# Side-chain changes in a minibinder against a Clostridium RNA polymerase sigma subunit

The binder covered a largely helical surface of the Clostridium RNA polymerase subunit sigma, where aromatic and aliphatic side chains formed a hydrophobic patch bordered by charged residues.

Target sequence: MSIFSSRKREKILENYLESNSDKLYRLAFVYVKNKNESLDILQDSIVKAYKNINKIKDMKALEKWINKILINTALDYLRKRSRIVYCDDIFKNIELIEDNNSELIESVDNLPEDLKTVIILKYFHGYTINEVSEILEISVPTVKNRLHKALNFLRKEFKEGSYE

Starting binder, 84 residues: EYEIPPEDAEYLLEYARRFGPEAYAELKAALARDPLGSFDYVNYIIKEGKEHFSPEELEALRERLLEVQLKALRQHIGLDPPPR

The two are predicted to dock like this:
Amino acid sequence: MSIFSSRKREKILENYLESNSDKLYRLAFVYVKNKNESLDILQDSIVKAYKNINKIKDMKALEKWINKILINTALDYLRKRSRIVYCDDIFKNIELIEDNNSELIESVDNLPEDLKTVIILKYFHGYTINEVSEILEISVPTVKNRLHKALNFLRKEFKEGSYE
Amino acid sequence: EYEIPPEDAEYLLEYARRFGPEAYAELKAALARDPLGSFDYVNYIIKEGKEHFSPEELEALRERLLEVQLKALRQHIGLDPPPR
Repeated sequence: MSIFSSRKREKILENYLESNSDKLYRLAFVYVKNKNESLDILQDSIVKAYKNINKIKDMKALEKWINKILINTALDYLRKRSRIVYCDDIFKNIELIEDNNSELIESVDNLPEDLKTVIILKYFHGYTINEVSEILEISVPTVKNRLHKALNFLRKEFKEGSYE
Repeated sequence: EYEIPPEDAEYLLEYARRFGPEAYAELKAALARDPLGSFDYVNYIIKEGKEHFSPEELEALRERLLEVQLKALRQHIGLDPPPR
């Protein structure tokens, strides 16, 4: 990558950020629901984007690439700060929950990781299917299939376990 | 699809009311439009509510939210009938 090509890429990134900062702020806000934290995440993401702009293979994918940086930055922020970022943290106080809910929580915790993640994001964080697709960087049909499969596993486990 | 039981909705709205009129309006609209999406807003209140609520009140809200989330999941897997 020549220094002239690198400066062209940085200019394209600069123009994109100037035109789309509100959209990027709103994406960060989906995760943290806090103005100051959303601005911090946006700023950190911009720094990461400039450091790594020369690694992007196709500048036509700039929007997706920046969204990925922003989403990963937001998730790192939640991990450092929130005890409700991943399913393991959500279920810390399982033993304080009623018995029928305790069994459901345990069953969710035992799901294969990719199925558990979509259940947590959808039912415990309340994200839409489109938002889950963006967070996990998988297709909407894949999110739907994982959600359907997760619900079916839970349904079968409880129907078959009802004799206990 | 899923409706939050009225007693749960009122519990969550009381926290939003104490948090502020904008929070109350937003949570009320979310509950009517997209009940699962309201959970994200309740999490926001928990995160930002330290100046509005005691630690005990925030823990109670967190526990109630978990109960509501689990009710929604149970309904969707067929363990409970819809509330209405």

All structures and outcomes were computed predictions, and none was confirmed by experiment. Each step altered the binder that was the running best at the time.

## Step 1: arginine 74 to methionine

Changing arginine 74 to methionine lowered predicted affinity, and the starting design was retained. Arg74, in binder helix 4, had rested against target Leu104, whereas the variant could not be placed reliably. Methionine could offer similar nonpolar contact, so the charged tip may have mattered, although the contacts did not show how.

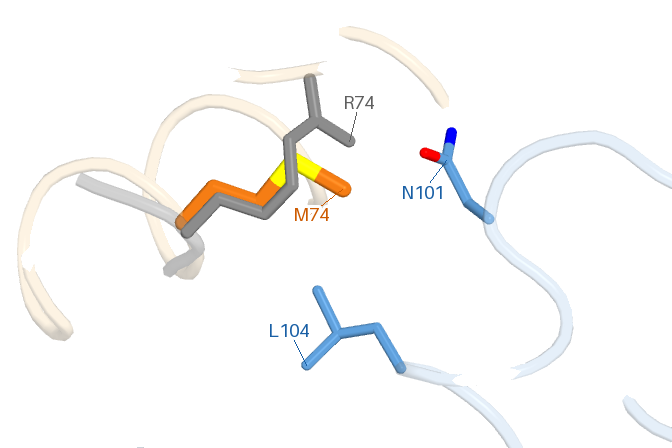
Arginine 74 to methionine near target Asn101 and Leu104, with the old side chain gray, the new one orange and target residues blue. Here and below, any dashes link polar atoms that lie close in one sampled model; the text goes by what most predictions agree on, which may be fewer bonds.

## Step 2: histidine 76 to alanine

Compared with the running best, histidine 76 to alanine ranked higher for predicted binding and was carried forward. This helix 4 position lost its hydrogen bond to target Tyr123 but kept its packing against that ring and its backbone hydrogen bond to target Arg155. A small, helix-favoring residue may have fitted more easily.

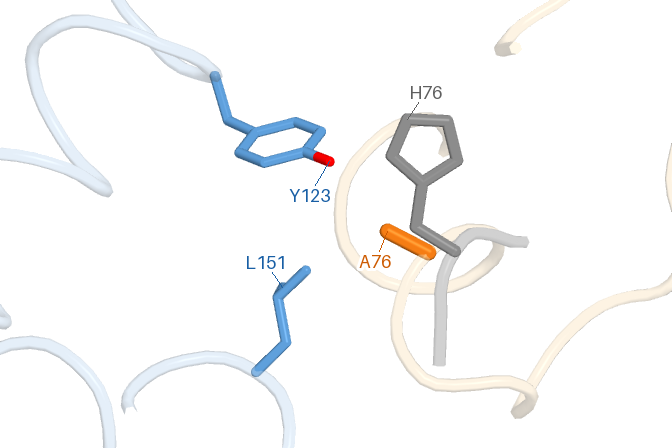
Histidine 76 to alanine, with target Tyr123 and Leu151.

## Step 3: leucine 73 to tyrosine

Leucine 73 to tyrosine was flagged for a large predicted affinity loss and set aside. Leu73, in binder helix 4, had nestled among target Leu104, Tyr123, Phe124 and Leu154. The variant had no dependable binding geometry, suggesting that this hydrophobic pocket could not accommodate a larger ring with a polar tip.

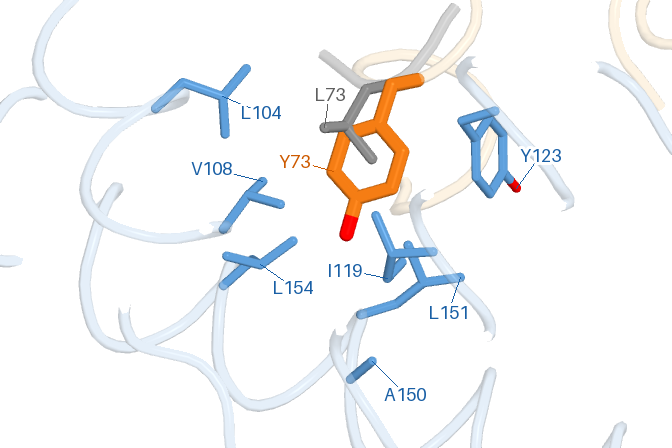
Leucine 73 to tyrosine, overlaid on the earlier pose, with target Leu104, Ile119, Tyr123 and Leu154.

## Step 4: glutamine 69 to methionine

Predicted affinity fell sharply with glutamine 69 to methionine, which was not kept. Gln69, in binder helix 4, had lain against target Phe124 and hydrogen-bonded to its backbone. Methionine instead met target Lys122, Tyr123 and Gly126 in a shifted pose. Binder Leu73 and Ile77 gained contacts while Phe39 and Asp40 lost theirs to target Tyr123, Lys33 and His125, so the glutamine's bond probably helped align the binder.

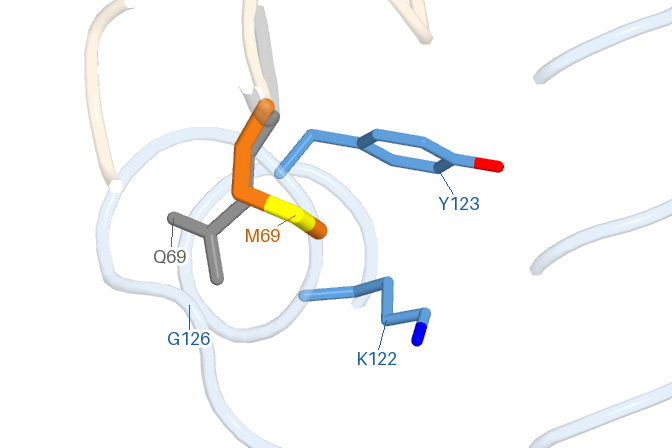
Glutamine 69 to methionine, with the old binder overlaid on the new pose beside target Lys122, Tyr123 and Gly126.

## Step 5: lysine 47 to arginine and isoleucine 77 to leucine

Together, lysine 47 to arginine and isoleucine 77 to leucine ranked about level with the running best for predicted binding, and the pair was not adopted. In helix 3, position 47 exchanged a glancing contact with target Asn34 for proximity to the like-charged target Arg81. In helix 4, leucine reproduced isoleucine's packing against target Leu151, Leu154 and Arg155 and its backbone bond to the last. Binder Asp40 lost some packing.

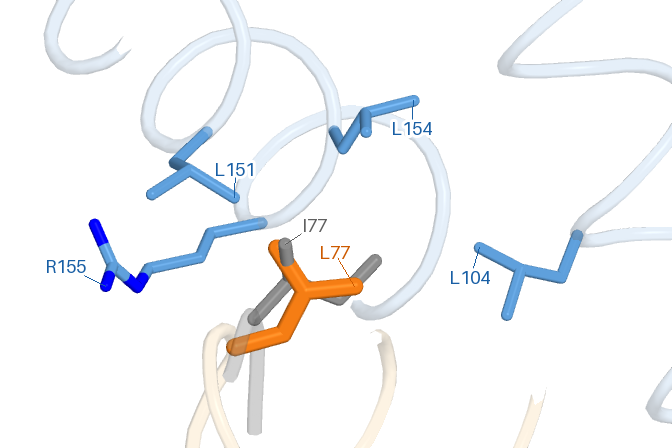
Isoleucine 77 to leucine, with target Leu104, Leu151, Leu154 and Arg155.

## Step 6: leucine 73 to glutamate

Leucine 73 to glutamate drew a prediction of much weaker binding and was discarded. No reliable pose replaced the one in which leucine had filled the pocket beside target Tyr123 and Phe124. Burying a carboxylate among nonpolar side chains probably cost too much in lost hydration.

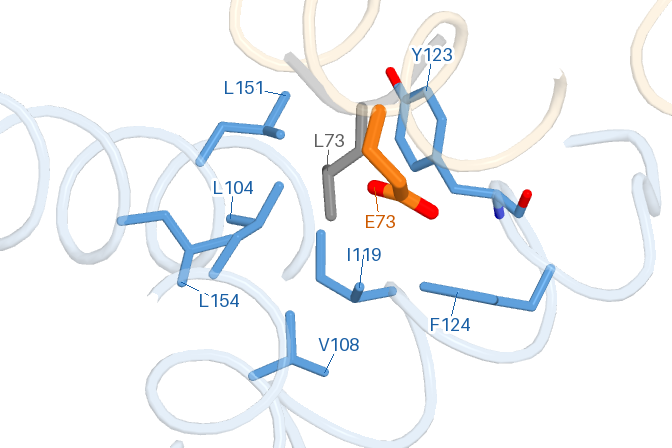
Leucine 73 to glutamate, overlaid on the earlier pose, with target Leu104, Tyr123, Phe124 and Leu154.

## Step 7: aspartate 34 to glutamate

Predicted affinity stayed roughly flat with aspartate 34 to glutamate, and the running best stood. This binder loop residue had grazed target Gly126 and Thr128, and now brushed only the latter. Despite small packing changes elsewhere, a longer side chain of the same charge appeared tolerable at the rim.

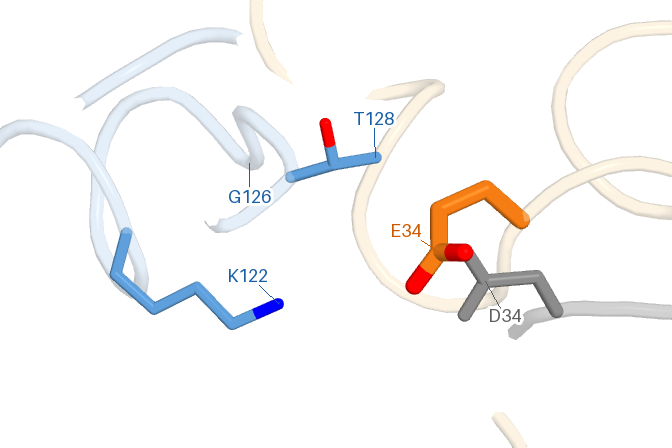
Aspartate 34 to glutamate, with target Lys122, Gly126 and Thr128.

## Step 8: leucine 36 to valine

Leucine 36 to valine outranked the running best for predicted binding and replaced it. In helix 3, leucine had touched target Lys122 and Tyr123, while valine touched only Tyr123. Binder Asp40 traded its earlier contacts with target His125 for a bond between their backbones and packing against target Tyr127. Binder Asn43 gained a hydrogen bond to the backbone of target Phe124. The shorter side chain may have let helix 3 settle more favorably.

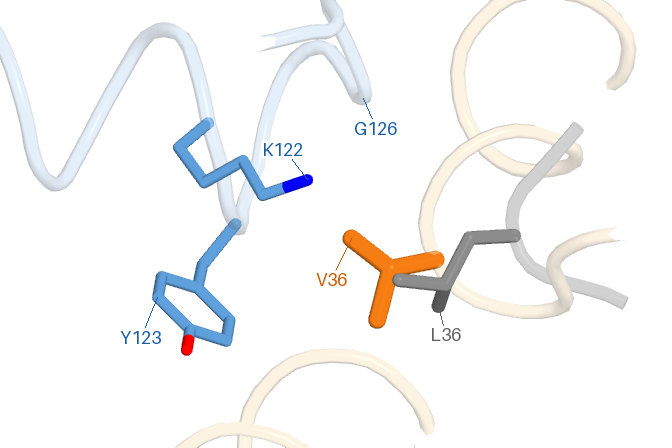
Leucine 36 to valine, with target Lys122, Tyr123 and Gly126.

## Step 9: phenylalanine 39 to proline

Phenylalanine 39 to proline was flagged for a severe loss of computed affinity and dropped. Binder Phe39 had leaned on target Tyr123, but the variant's placement was uncertain. Proline removed the aromatic ring and, lacking a backbone amide hydrogen, may also have distorted helix 3.

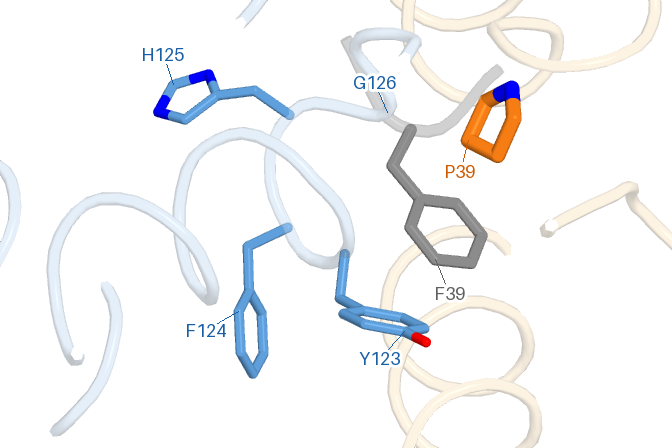
Phenylalanine 39 to proline, with target Tyr123, Phe124, His125 and Gly126.

## Step 10: tyrosine 41 to glutamate

Modelled affinity went down with tyrosine 41 to glutamate, which was not retained. The helix 3 tyrosine had lain against target Lys33, whereas glutamate found no consistent partner. Binder Asp40 also lost its salt bridge to that lysine. A ring against the lysine's hydrocarbon stem seemed more useful here than an opposite charge.

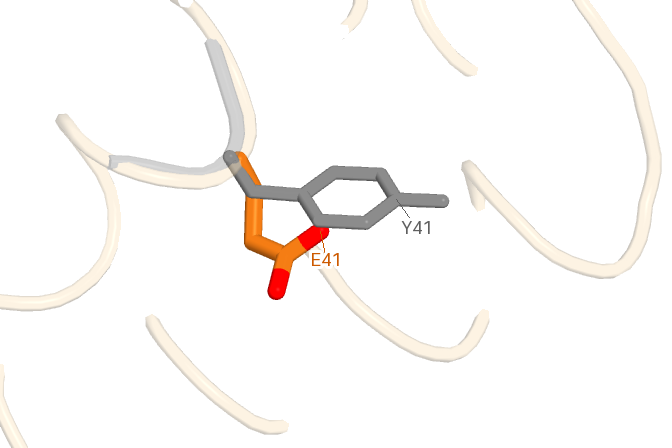
Tyrosine 41 to glutamate, with the old binder overlaid on the new pose and no target residue near enough to draw.

## Step 11: tyrosine 44 to phenylalanine

Tyrosine 44 to phenylalanine ranked about equally with the running best for predicted binding and was not taken up. The helix 3 ring lost its hydrogen bond to the backbone of target Lys33, stayed against that residue and reached target Phe29. Added nonpolar contact may have offset the missing hydroxyl.

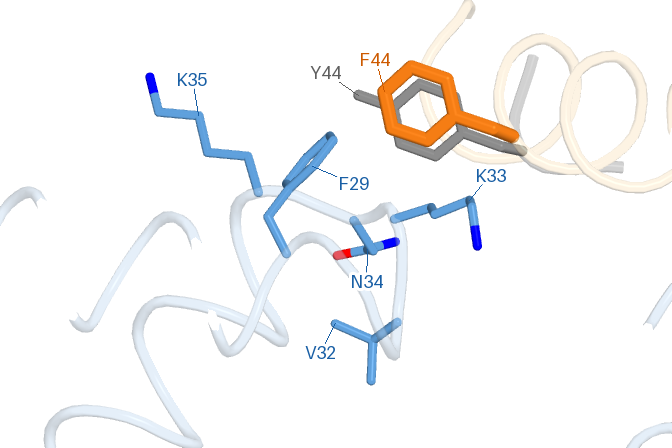
Tyrosine 44 to phenylalanine, with target Phe29, Lys33 and Asn34.

## Step 12: isoleucine 77 to tryptophan

The prediction for isoleucine 77 to tryptophan signalled a large affinity loss, so isoleucine stayed. It had fitted against target Leu151, Leu154, Arg155 and Phe158, whereas tryptophan yielded no trustworthy complex. Since leucine had preserved the local contacts in step 5, the indole was probably too bulky.

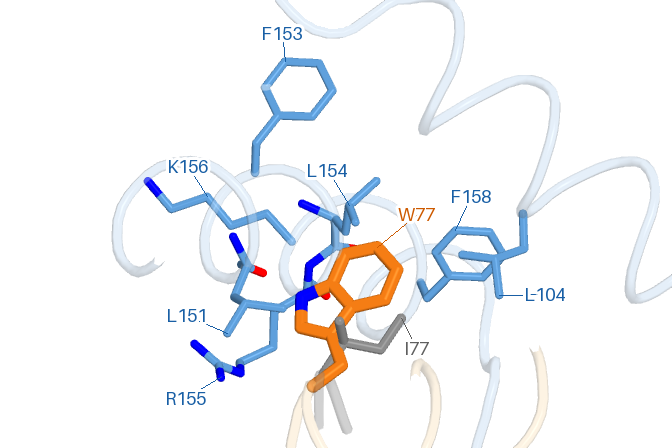
Isoleucine 77 to tryptophan, overlaid on the earlier pose, with target Leu151, Leu154, Arg155 and Phe158.

## Step 13: aspartate 34 to asparagine

Computed affinity dropped steeply with aspartate 34 to asparagine, and the change was rejected. Aspartate had only skimmed target Lys122, and asparagine made no lasting contact. Binder Asp40 lost its packing with target Tyr127, and binder Asn43 its bond to target Phe124. Glutamate's tolerance suggested a role for negative charge, though the faint direct contact did not explain so large an effect.

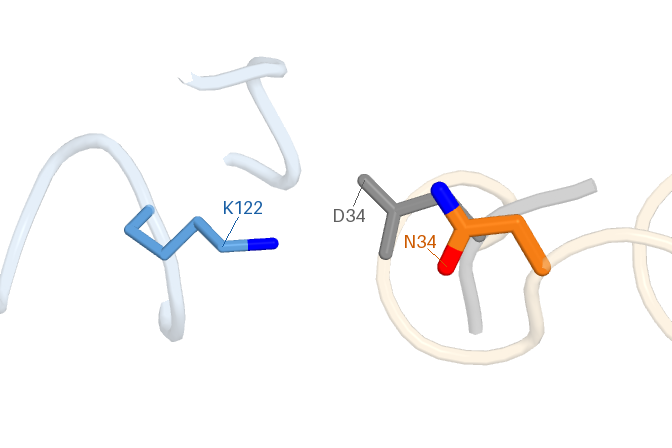
Aspartate 34 to asparagine, with target Lys122.

## Step 14: leucine 73 to tyrosine

Tested against the newer running best, leucine 73 to tyrosine again ranked far lower for predicted binding and was left out. Leucine's pocket now also included target Ile119, and the tyrosine variant once more lacked a credible pose. Binder Val36 had apparently done nothing to relieve the mismatch.

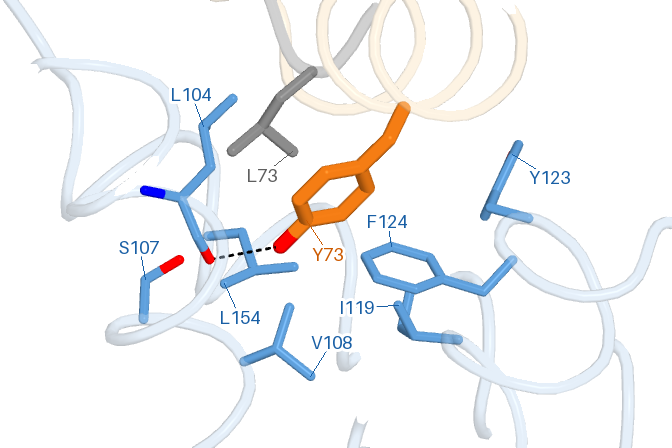
Leucine 73 to tyrosine, with target Leu104, Ile119, Tyr123, Phe124 and Leu154.

## Step 15: phenylalanine 39 to isoleucine

Phenylalanine 39 to isoleucine was marked by a large expected affinity loss and was not kept. Packing against target Tyr123 gave way to marginal contacts along target Tyr123 to Gly126, and new contacts from binder Ala72 and Ala76 did not compensate. Together with the proline result, this suggested that the ring's reach and flat face mattered beyond hydrophobicity alone.

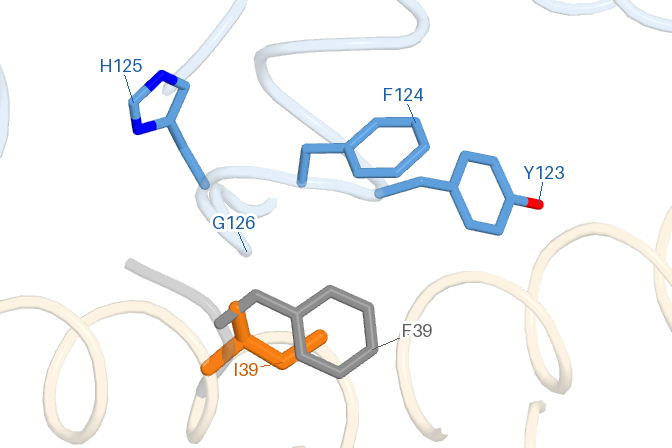
Phenylalanine 39 to isoleucine, with target Tyr123, Phe124, His125 and Gly126.

## Step 16: aspartate 40 to lysine and lysine 47 to arginine

With aspartate 40 to lysine and lysine 47 to arginine, predicted affinity rose, and both helix 3 changes were kept. Binder Asp40 had formed a salt bridge with target Lys33 and touched target Tyr127. Lysine instead paired with target Glu131 and lay against target Gly126, preserving the backbone bond to target His125.

Binder Arg47 remained near target Arg81 and now packed against it, as arginines can despite their shared charge. Binder Arg74 also regained contact with target Leu104. The new salt bridge was a plausible contributor, but neither change was tested alone.

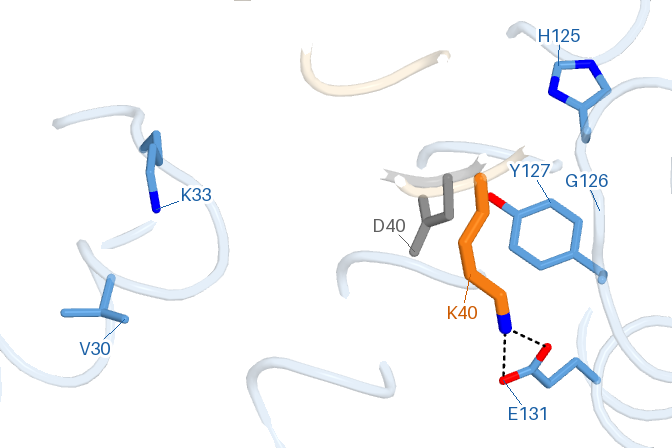
Aspartate 40 to lysine, with target Lys33, His125, Gly126, Tyr127 and Glu131.

## The combined changes at positions 36, 40, 47 and 76

The overall best design carried Val36, Lys40, Arg47 and Ala76. It ranked far above the start for predicted binding, and its interface was modelled with confidence.

Final binder: EYEIPPEDAEYLLEYARRFGPEAYAELKAALARDPVGSFKYVNYIIREGKEHFSPEELEALRERLLEVQLKALRQAIGLDPPPR

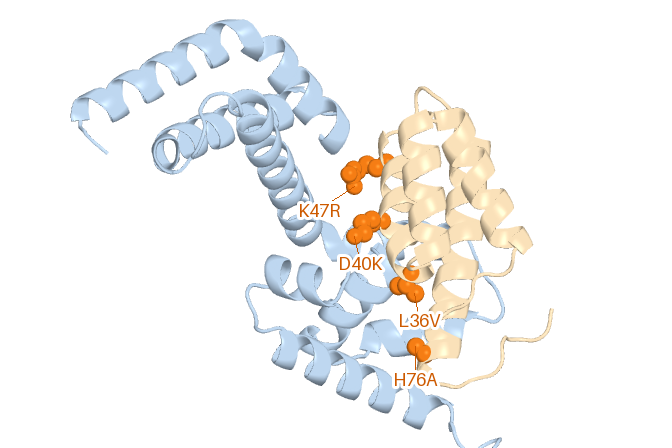
The final complex, with the target pale blue, the binder pale orange and side chains differing from the start as orange spheres.

The predictions favored a helix 4 that presented medium-sized aliphatic side chains, Leu73 and Ile77, to the patch around target Leu104, Tyr123, Phe124 and Leu154. Binder Leu66, Leu70 and Leu79 extended this packing but were not varied. Nearby, the preferred binder residues were a hydrogen-bonding glutamine at 69, arginine at 74 and a small alanine at 76.

On helix 3, they favored compact Val36 and aromatic Phe39 against target Tyr123, rings at 41 and 44 near target Lys33, and Lys40 together with Arg47. Hydrogen bonds from binder positions 40, 43 and 69 engaged the backbone of target Phe124 and His125, and binder loop position 34 fared best when acidic.

The predictions argued against bulky rings at binder positions 73 and 77, a buried charge at 73, loss of the ring at 39, a nonpolar replacement at 69 and removal of the charge at 34.